Shaping a nanobody against an XRE family regulator

A lysine projects from a helix in the middle of this site, offering a positive charge at the end of a long, greasy stem. Nearby lie a basic loop and a loop with exposed hydrophobic side chains. The target is an XRE family transcriptional regulator from Pedobacter, possibly just one domain of it, and the binder is a nanobody. All structures and binding effects here are computed, and however plausible, none has been measured.

Target sequence: MKYKEMKLTFGQKFVLLRQIADRTEAETALLLKKRLDSYLKHEADFLYPTEALLRRTASLYGLSYQELLEFGEFD

Starting nanobody: DVQLQESGGGSVQAGGSLTLSCTASGLVSGIDDMGWYRQAPGKERELIATINSGGIPKYKDSVQGRFIITRDNTGDNTKSTVTLQMNRLKPEDTAVYYCNTEDQERDESTWGQGTRVTVSS

Structure prediction before any mutation:
Amino acid sequence: MKYKEMKLTFGQKFVLLRQIADRTEAETALLLKKRLDSYLKHEADFLYPTEALLRRTASLYGLSYQELLEFGEFD
Amino acid sequence: DVQLQESGGGSVQAGGSLTLSCTASGLVSGIDDMGWYRQAPGKERELIATINSGGIPKYKDSVQGRFIITRDNTGDNTKSTVTLQMNRLKPEDTAVYYCNTEDQERDESTWGQGTRVTVSS
């Protein structure tokens, strides 16, 4: 039987990376230079992130842009 | 600056339908998402539906399948209009509905004045 890998939404990636880093939503929004209400929309998948936000997020967590896009796809 | 014009609220019996409209004007070229929050008496304001510039909607589970959000960016770049078709309304849908815009580049959000919706049993 062949299993399909789970594909994470961007919101799920934001939540997991933040939890791994042991930060609050507010701390993370500040580090990403975003209003908290906007950042929470991203975590809930109500707002699609810009490439600029994704690149800042990758940098925040020590990832390349490509590593962020692949986060959770092969773990 | 972005200015919002809301319309469409009112009273309806349970099972009925209402359509809300929200038109953004001013600096609308930077708006990523538009949508609605609602706030029932005694409760926190909750996000219920959004639609991005590409027309992709997202819904809170409580309204999924009953509410339909659409966005019309046609014409010039001076206005953007979203419509929320609310079907099979329930008394728990009674709230003030607030149109909201999101501009990620400017890290700005604009709110409408609120539109009252009352659903009687």

Numbering is sequential along each chain, with no antibody scheme. At the start, the binder's CDR3 meets the target's central lysine, K41, and the basic K34 and R35, while CDR2 lies against the target's F46. Substitutions are always in the binder, and each candidate is compared with the incumbent, the best design so far.

The first candidate makes Q104→S and E108→R in CDR3, and the modelled interface deteriorates. Q104 hydrogen bonds to the target's H42 and Y48 backbone and rests against its L47 and T50, whereas E108 only grazes target R35. The candidate cannot be placed with confidence. Serine may be too short for glutamine's job, or arginine may be repelled by R35.

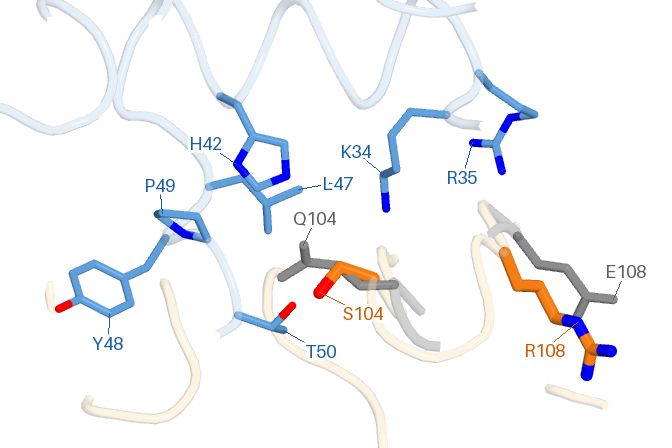
Q104→S and E108→R near target R35, H42 and Y48, with old side chains gray, new ones orange and target residues blue. The close-ups each come from a single predicted structure, whose polar contacts are dashed; the text counts only contacts that most of the models share.

V28→I in CDR1 is predicted to be harmless but no help. Neither side chain makes steady contact with the target, and the incumbent stays.

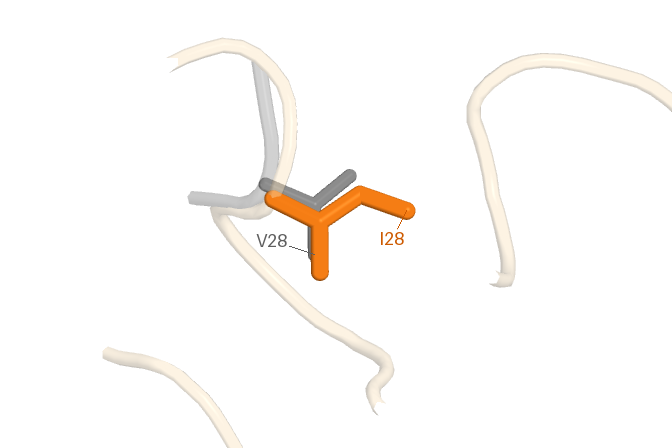
V28→I, with no target residue close enough to draw.

With D33→V in CDR1 and N100→E, D107→N and E108→Q in CDR3, the modelled interface improves. E100 turns a hydrogen bond to target K41 into a salt bridge, despite lying near the target's acidic D37. V33 offers target L47 a nonpolar neighbour in place of a charge, and Q108 remains peripheral. N107 gives up salt bridges to target K34 and R35, keeping a backbone hydrogen bond to R35, and binder T50 loses its bond to the target's F46 backbone. The gains presumably outweigh these losses, and all four substitutions are carried forward.

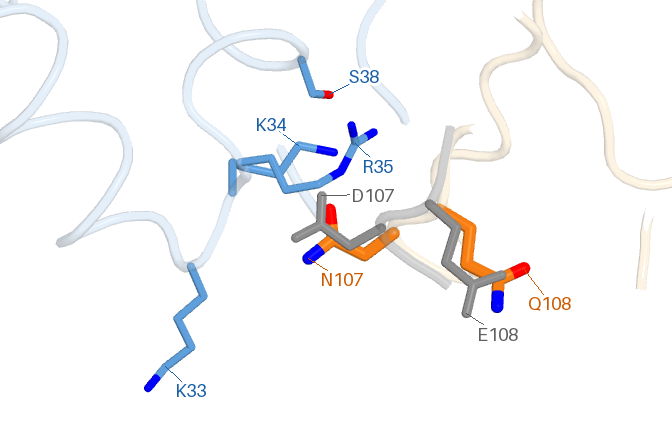
D107→N and E108→Q beside target K33, K34, R35 and S38.

Y59→L in CDR2 is predicted to be helpful and joins the incumbent. Both residues only brush target F46, but binder T50 regains its hydrogen bond to the F46 backbone, so the benefit may be indirect.

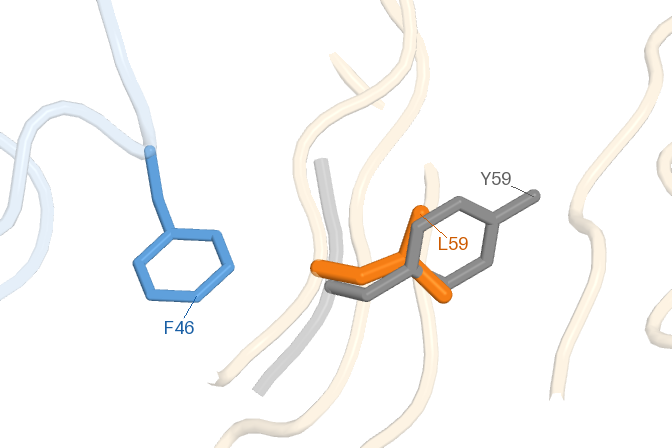
Y59→L near target F46.

Combining K58→R in CDR2 with E102→Y, N107→I and S109→Q in CDR3 gives what is expected to be a much weaker binder. No reliable pose emerges. In the incumbent, K58 lies against target D45 and F46, N107 and S109 hydrogen bond to target R35, and E102 forms salt bridges with R35 and K41. Losing that acid is a plausible cause, though untested alone.

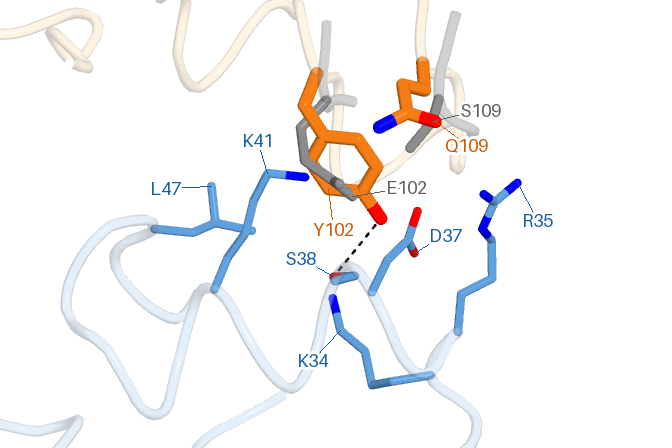
E102→Y and S109→Q among target R35, D37, S38 and K41.

Shortening two CDR3 acids, E100→D and E102→D, is expected to yield a stronger binder. Both keep their salt bridges to target K41. D102 no longer reaches target R35 or L47, but keeps a hydrogen bond to S38 and nestles against S38 and K41. Binder V33 now touches K41 too, and binder N107 gains hydrogen bonds to the target's K33 and R35 backbone. Shorter side chains may let the loop sit closer. Both are retained.

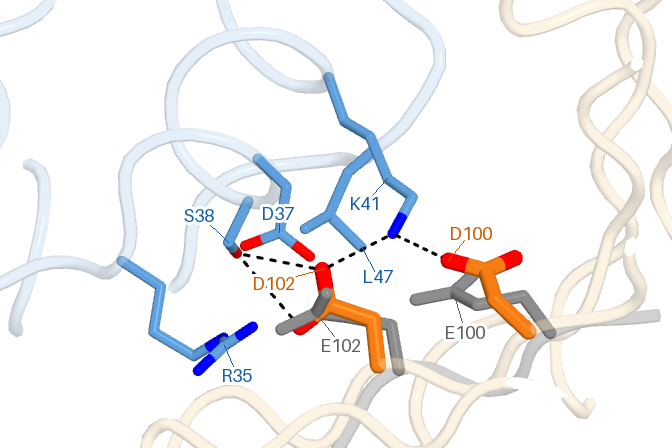
E100→D and E102→D with target R35, D37, S38 and K41.

The pair V33→L and L59→K is predicted to be very harmful. L33 keeps contact with target L47 but loses K41, while K59 stays marginal to target F46. Binder T50 again loses its backbone partner, and a new hydrogen bond from binder W111 to target D37 evidently does not compensate.

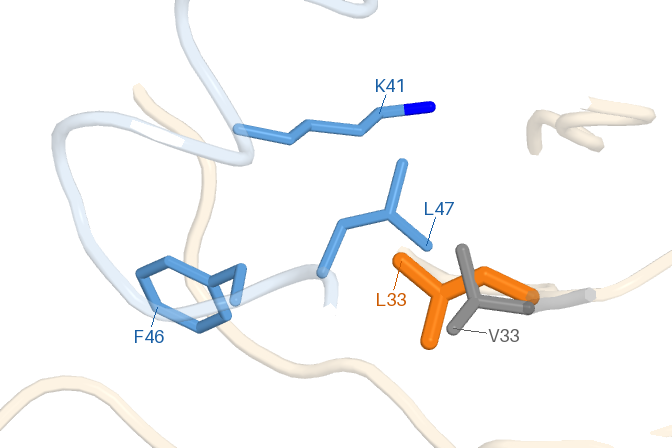
V33→L beside target K41, F46 and L47.

After T50→I alone, in CDR2, the modelled interface deteriorates sharply. Isoleucine still touches target F46 but has no hydroxyl to bond with its backbone. Binder Y37 also loses contact with target K41, and binder K58 with target D45. The threonine's small size and hydroxyl probably help seat this whole face.

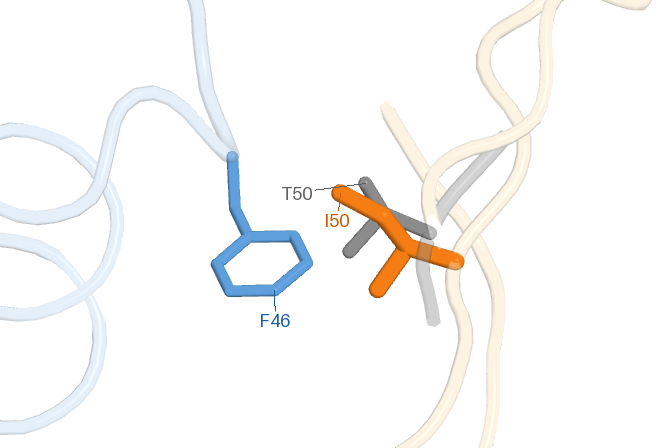
T50→I against target F46.

Q104→R with N107→D in CDR3 is expected to make a far weaker binder. The model finds no dependable arrangement, so neither Q104's hydrogen bonds to target H42 and Y48 nor N107's to the basic loop can be counted on. Arginine may be too bulky for the glutamine's place, but the effects are not separated.

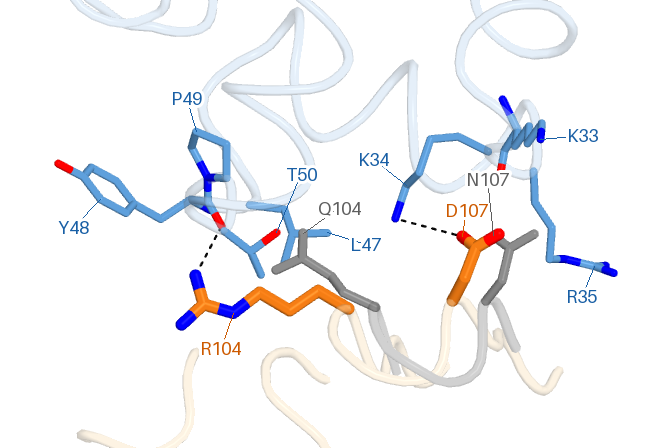
Q104→R and N107→D near target K34, R35, L47 and Y48.

When L59→V in CDR2 accompanies S109→V in CDR3, the modelled interface improves. Position 59 still makes only glancing contact with target F46. V109 trades serine's hydrogen bond to target D37 for close contact with both R35 and D37. Binder W111 now hydrogen bonds to D37, and binder D100 no longer crowds that like charge. This tidier arrangement may explain the gain, and both valines enter the incumbent.

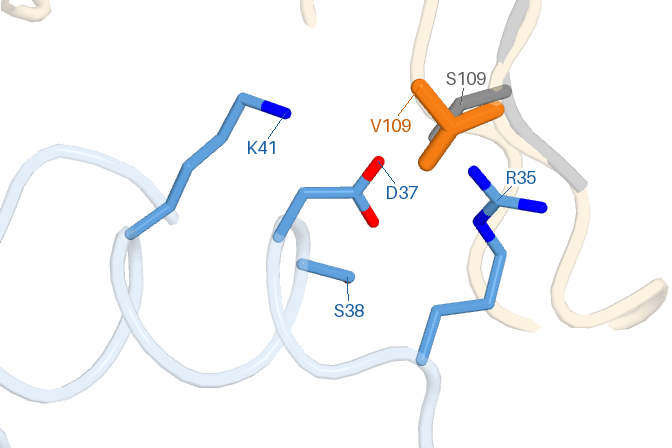
S109→V next to target R35 and D37.

The next candidate carries V33→A and V109→Y and is predicted to bind much more weakly. Alanine loses target K41 and scarcely reaches target L47. Tyrosine still covers target R35 and D37, but binder N107 loses its contact with K34 and a hydrogen bond to the R35 backbone. A gap at one position and crowding at the other could both contribute.

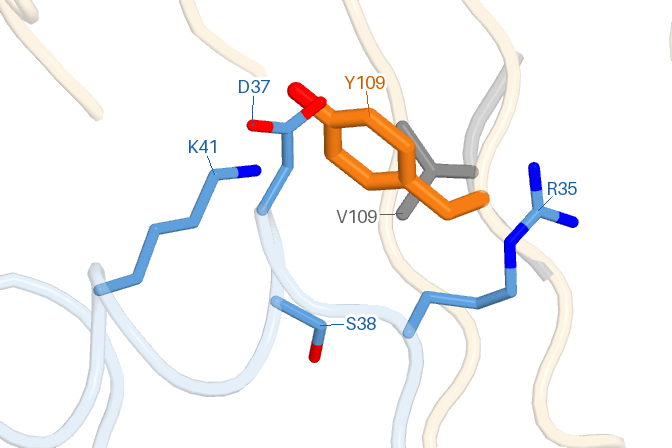
V109→Y alongside target R35, D37, S38 and K41.

On its own, V33→M in CDR1 is predicted to be harmful. Methionine touches target K41 and L47 just as valine does, though binder D102 loses its snug fit against target S38. The contacts explain little, but a compact, branched side chain seems to suit this space better than a long, flexible one.

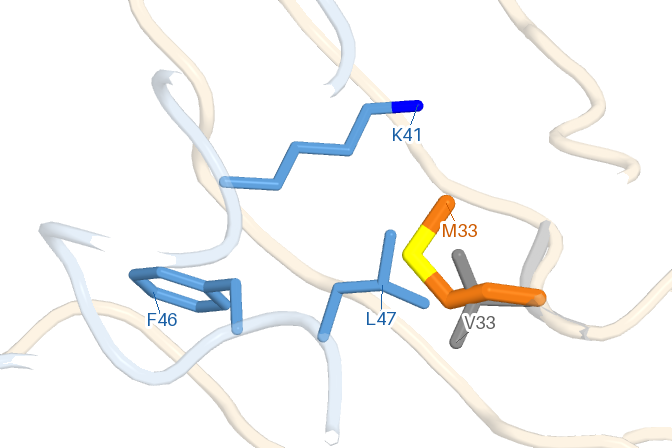
V33→M near target K41, F46 and L47.

D32→E in CDR1 and D100→F in CDR3 together make the modelled interface deteriorate badly. The binder's placement becomes uncertain. D32 has only a fleeting contact with target L47, whereas D100 forms a salt bridge to target K41 that phenylalanine cannot, making the latter substitution the likelier cause.

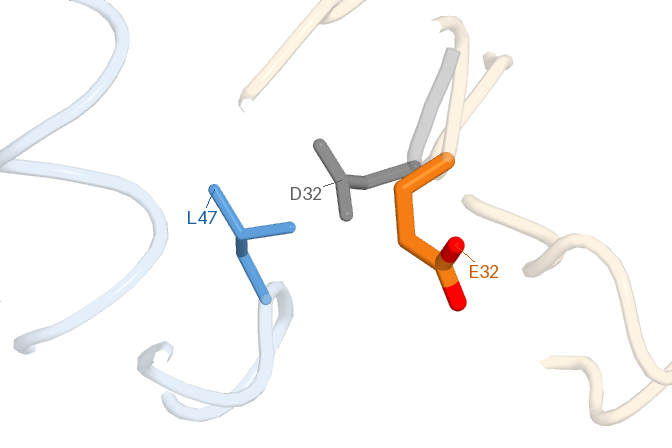
D32→E near target L47, with the variant laid onto the earlier design's pose.

A much weaker binder is also expected from Q104→I and V109→G in CDR3. The pose shifts: I104, unable to make glutamine's hydrogen bonds, ends up just brushing target K33 and K34, and G109 scarcely meets target R35. New contacts appear, including a salt bridge from binder D32 to target K34, but binder V33, K58 and N107 each lose one. Removing two supports apparently lets the nanobody slide.

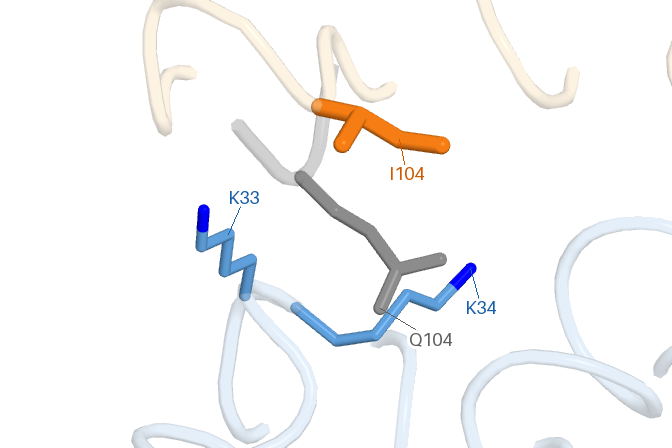
Q104→I near target K33 and K34, with the old binder laid onto the new pose.

Restoring two starting CDR3 residues, D102→E and N107→D, is predicted to be strongly harmful. E102 keeps its bonds to target S38 and K41, but D107 loses asparagine's hydrogen bonds to the target's K33 and R35 backbone. Binder V33 comes away from K41, and binder V109 and W111 lose contacts with target D37. Aspartate lacks the amide donor that backbone carbonyls need, so an opposite charge may not be enough beside this basic loop.

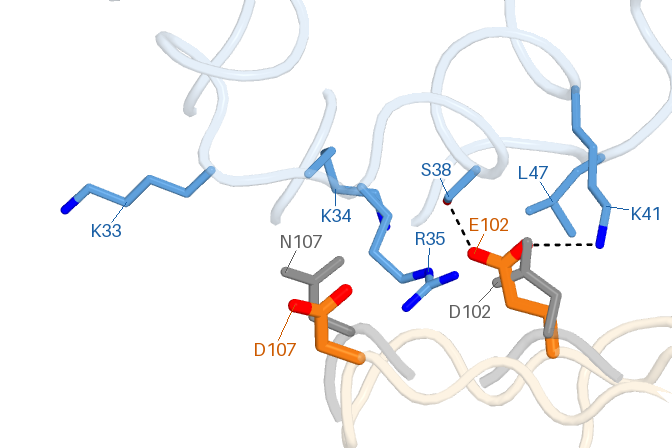
D102→E and N107→D with target K33, K34, R35, S38 and K41.

With T50→W in CDR2 and N107→K in CDR3, the modelled interface deteriorates severely. No trustworthy pose remains. Both original residues hydrogen bond to target backbone. Tryptophan probably crowds target F46, and lysine brings positive charge toward target K34 and R35.

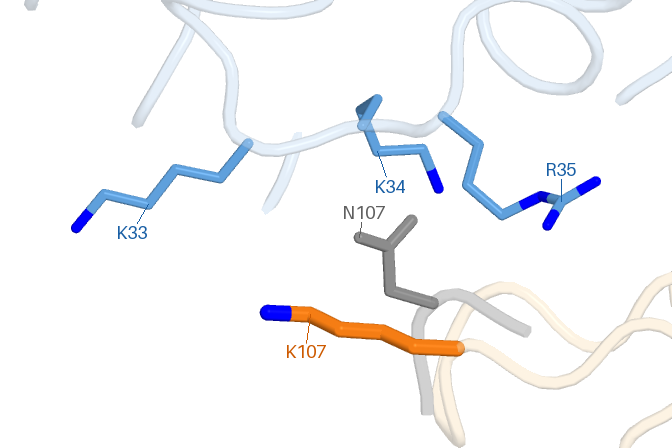
N107→K facing target K33, K34 and R35.

A candidate with T50→I, K58→N and V59→D in CDR2, plus D102→E in CDR3, is expected to bind far more weakly. It too has no convincing pose. The substitutions alter the residues around target D45 and F46 and lengthen an acid at target K41. Since T50→I is damaging alone, the result says little about the other three.

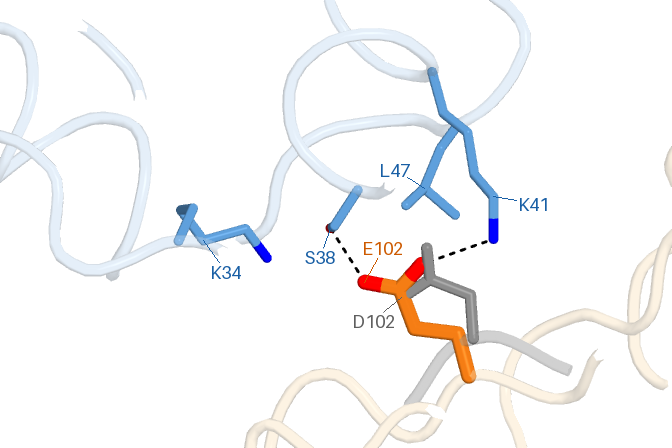
D102→E near target K34, S38, K41 and L47.

The best design overall is therefore the incumbent formed by L59→V and S109→V. It has a confidently modelled interface and is predicted to bind far better than the start, carrying D33→V, Y59→V, N100→D, E102→D, D107→N, E108→Q and S109→V.

Final nanobody: DVQLQESGGGSVQAGGSLTLSCTASGLVSGIDVMGWYRQAPGKERELIATINSGGIPKVKDSVQGRFIITRDNTGDNTKSTVTLQMNRLKPEDTAVYYCDTDDQERNQVTWGQGTRVTVSS

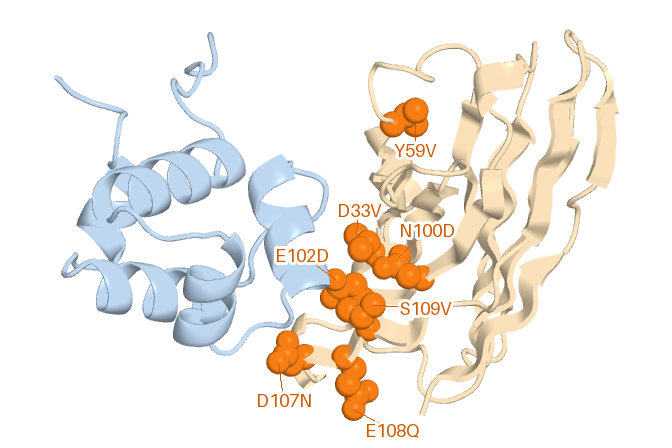
The whole final complex, with the target pale blue, the binder pale orange and side chains that differ from the start as orange spheres.

The predictions favor surrounding target K41 with short acids at binder positions 100 and 102, a compact valine at 33 and the framework's Y37. At the target's hydrophobic loop, they favor side chains that combine close contact with a hydrogen bond to backbone: binder T50 at F46, flanked by binder L47 and K58, and binder Q104 at Y48 and the nearby helical H42. Along the target's basic loop, they favor a neutral amide at binder 107, with valine at 109 against target R35 and D37 and binder W111 bonding to D37. Binder position 59 does best with a modest aliphatic residue.

The predictions argue against isoleucine at binder 50 and methionine at 33, each tested alone. On the evidence of combined substitutions, they also discourage aromatics in place of the acids, replacing Q104, or adding charge at 107 once the surrounding loop is fitted.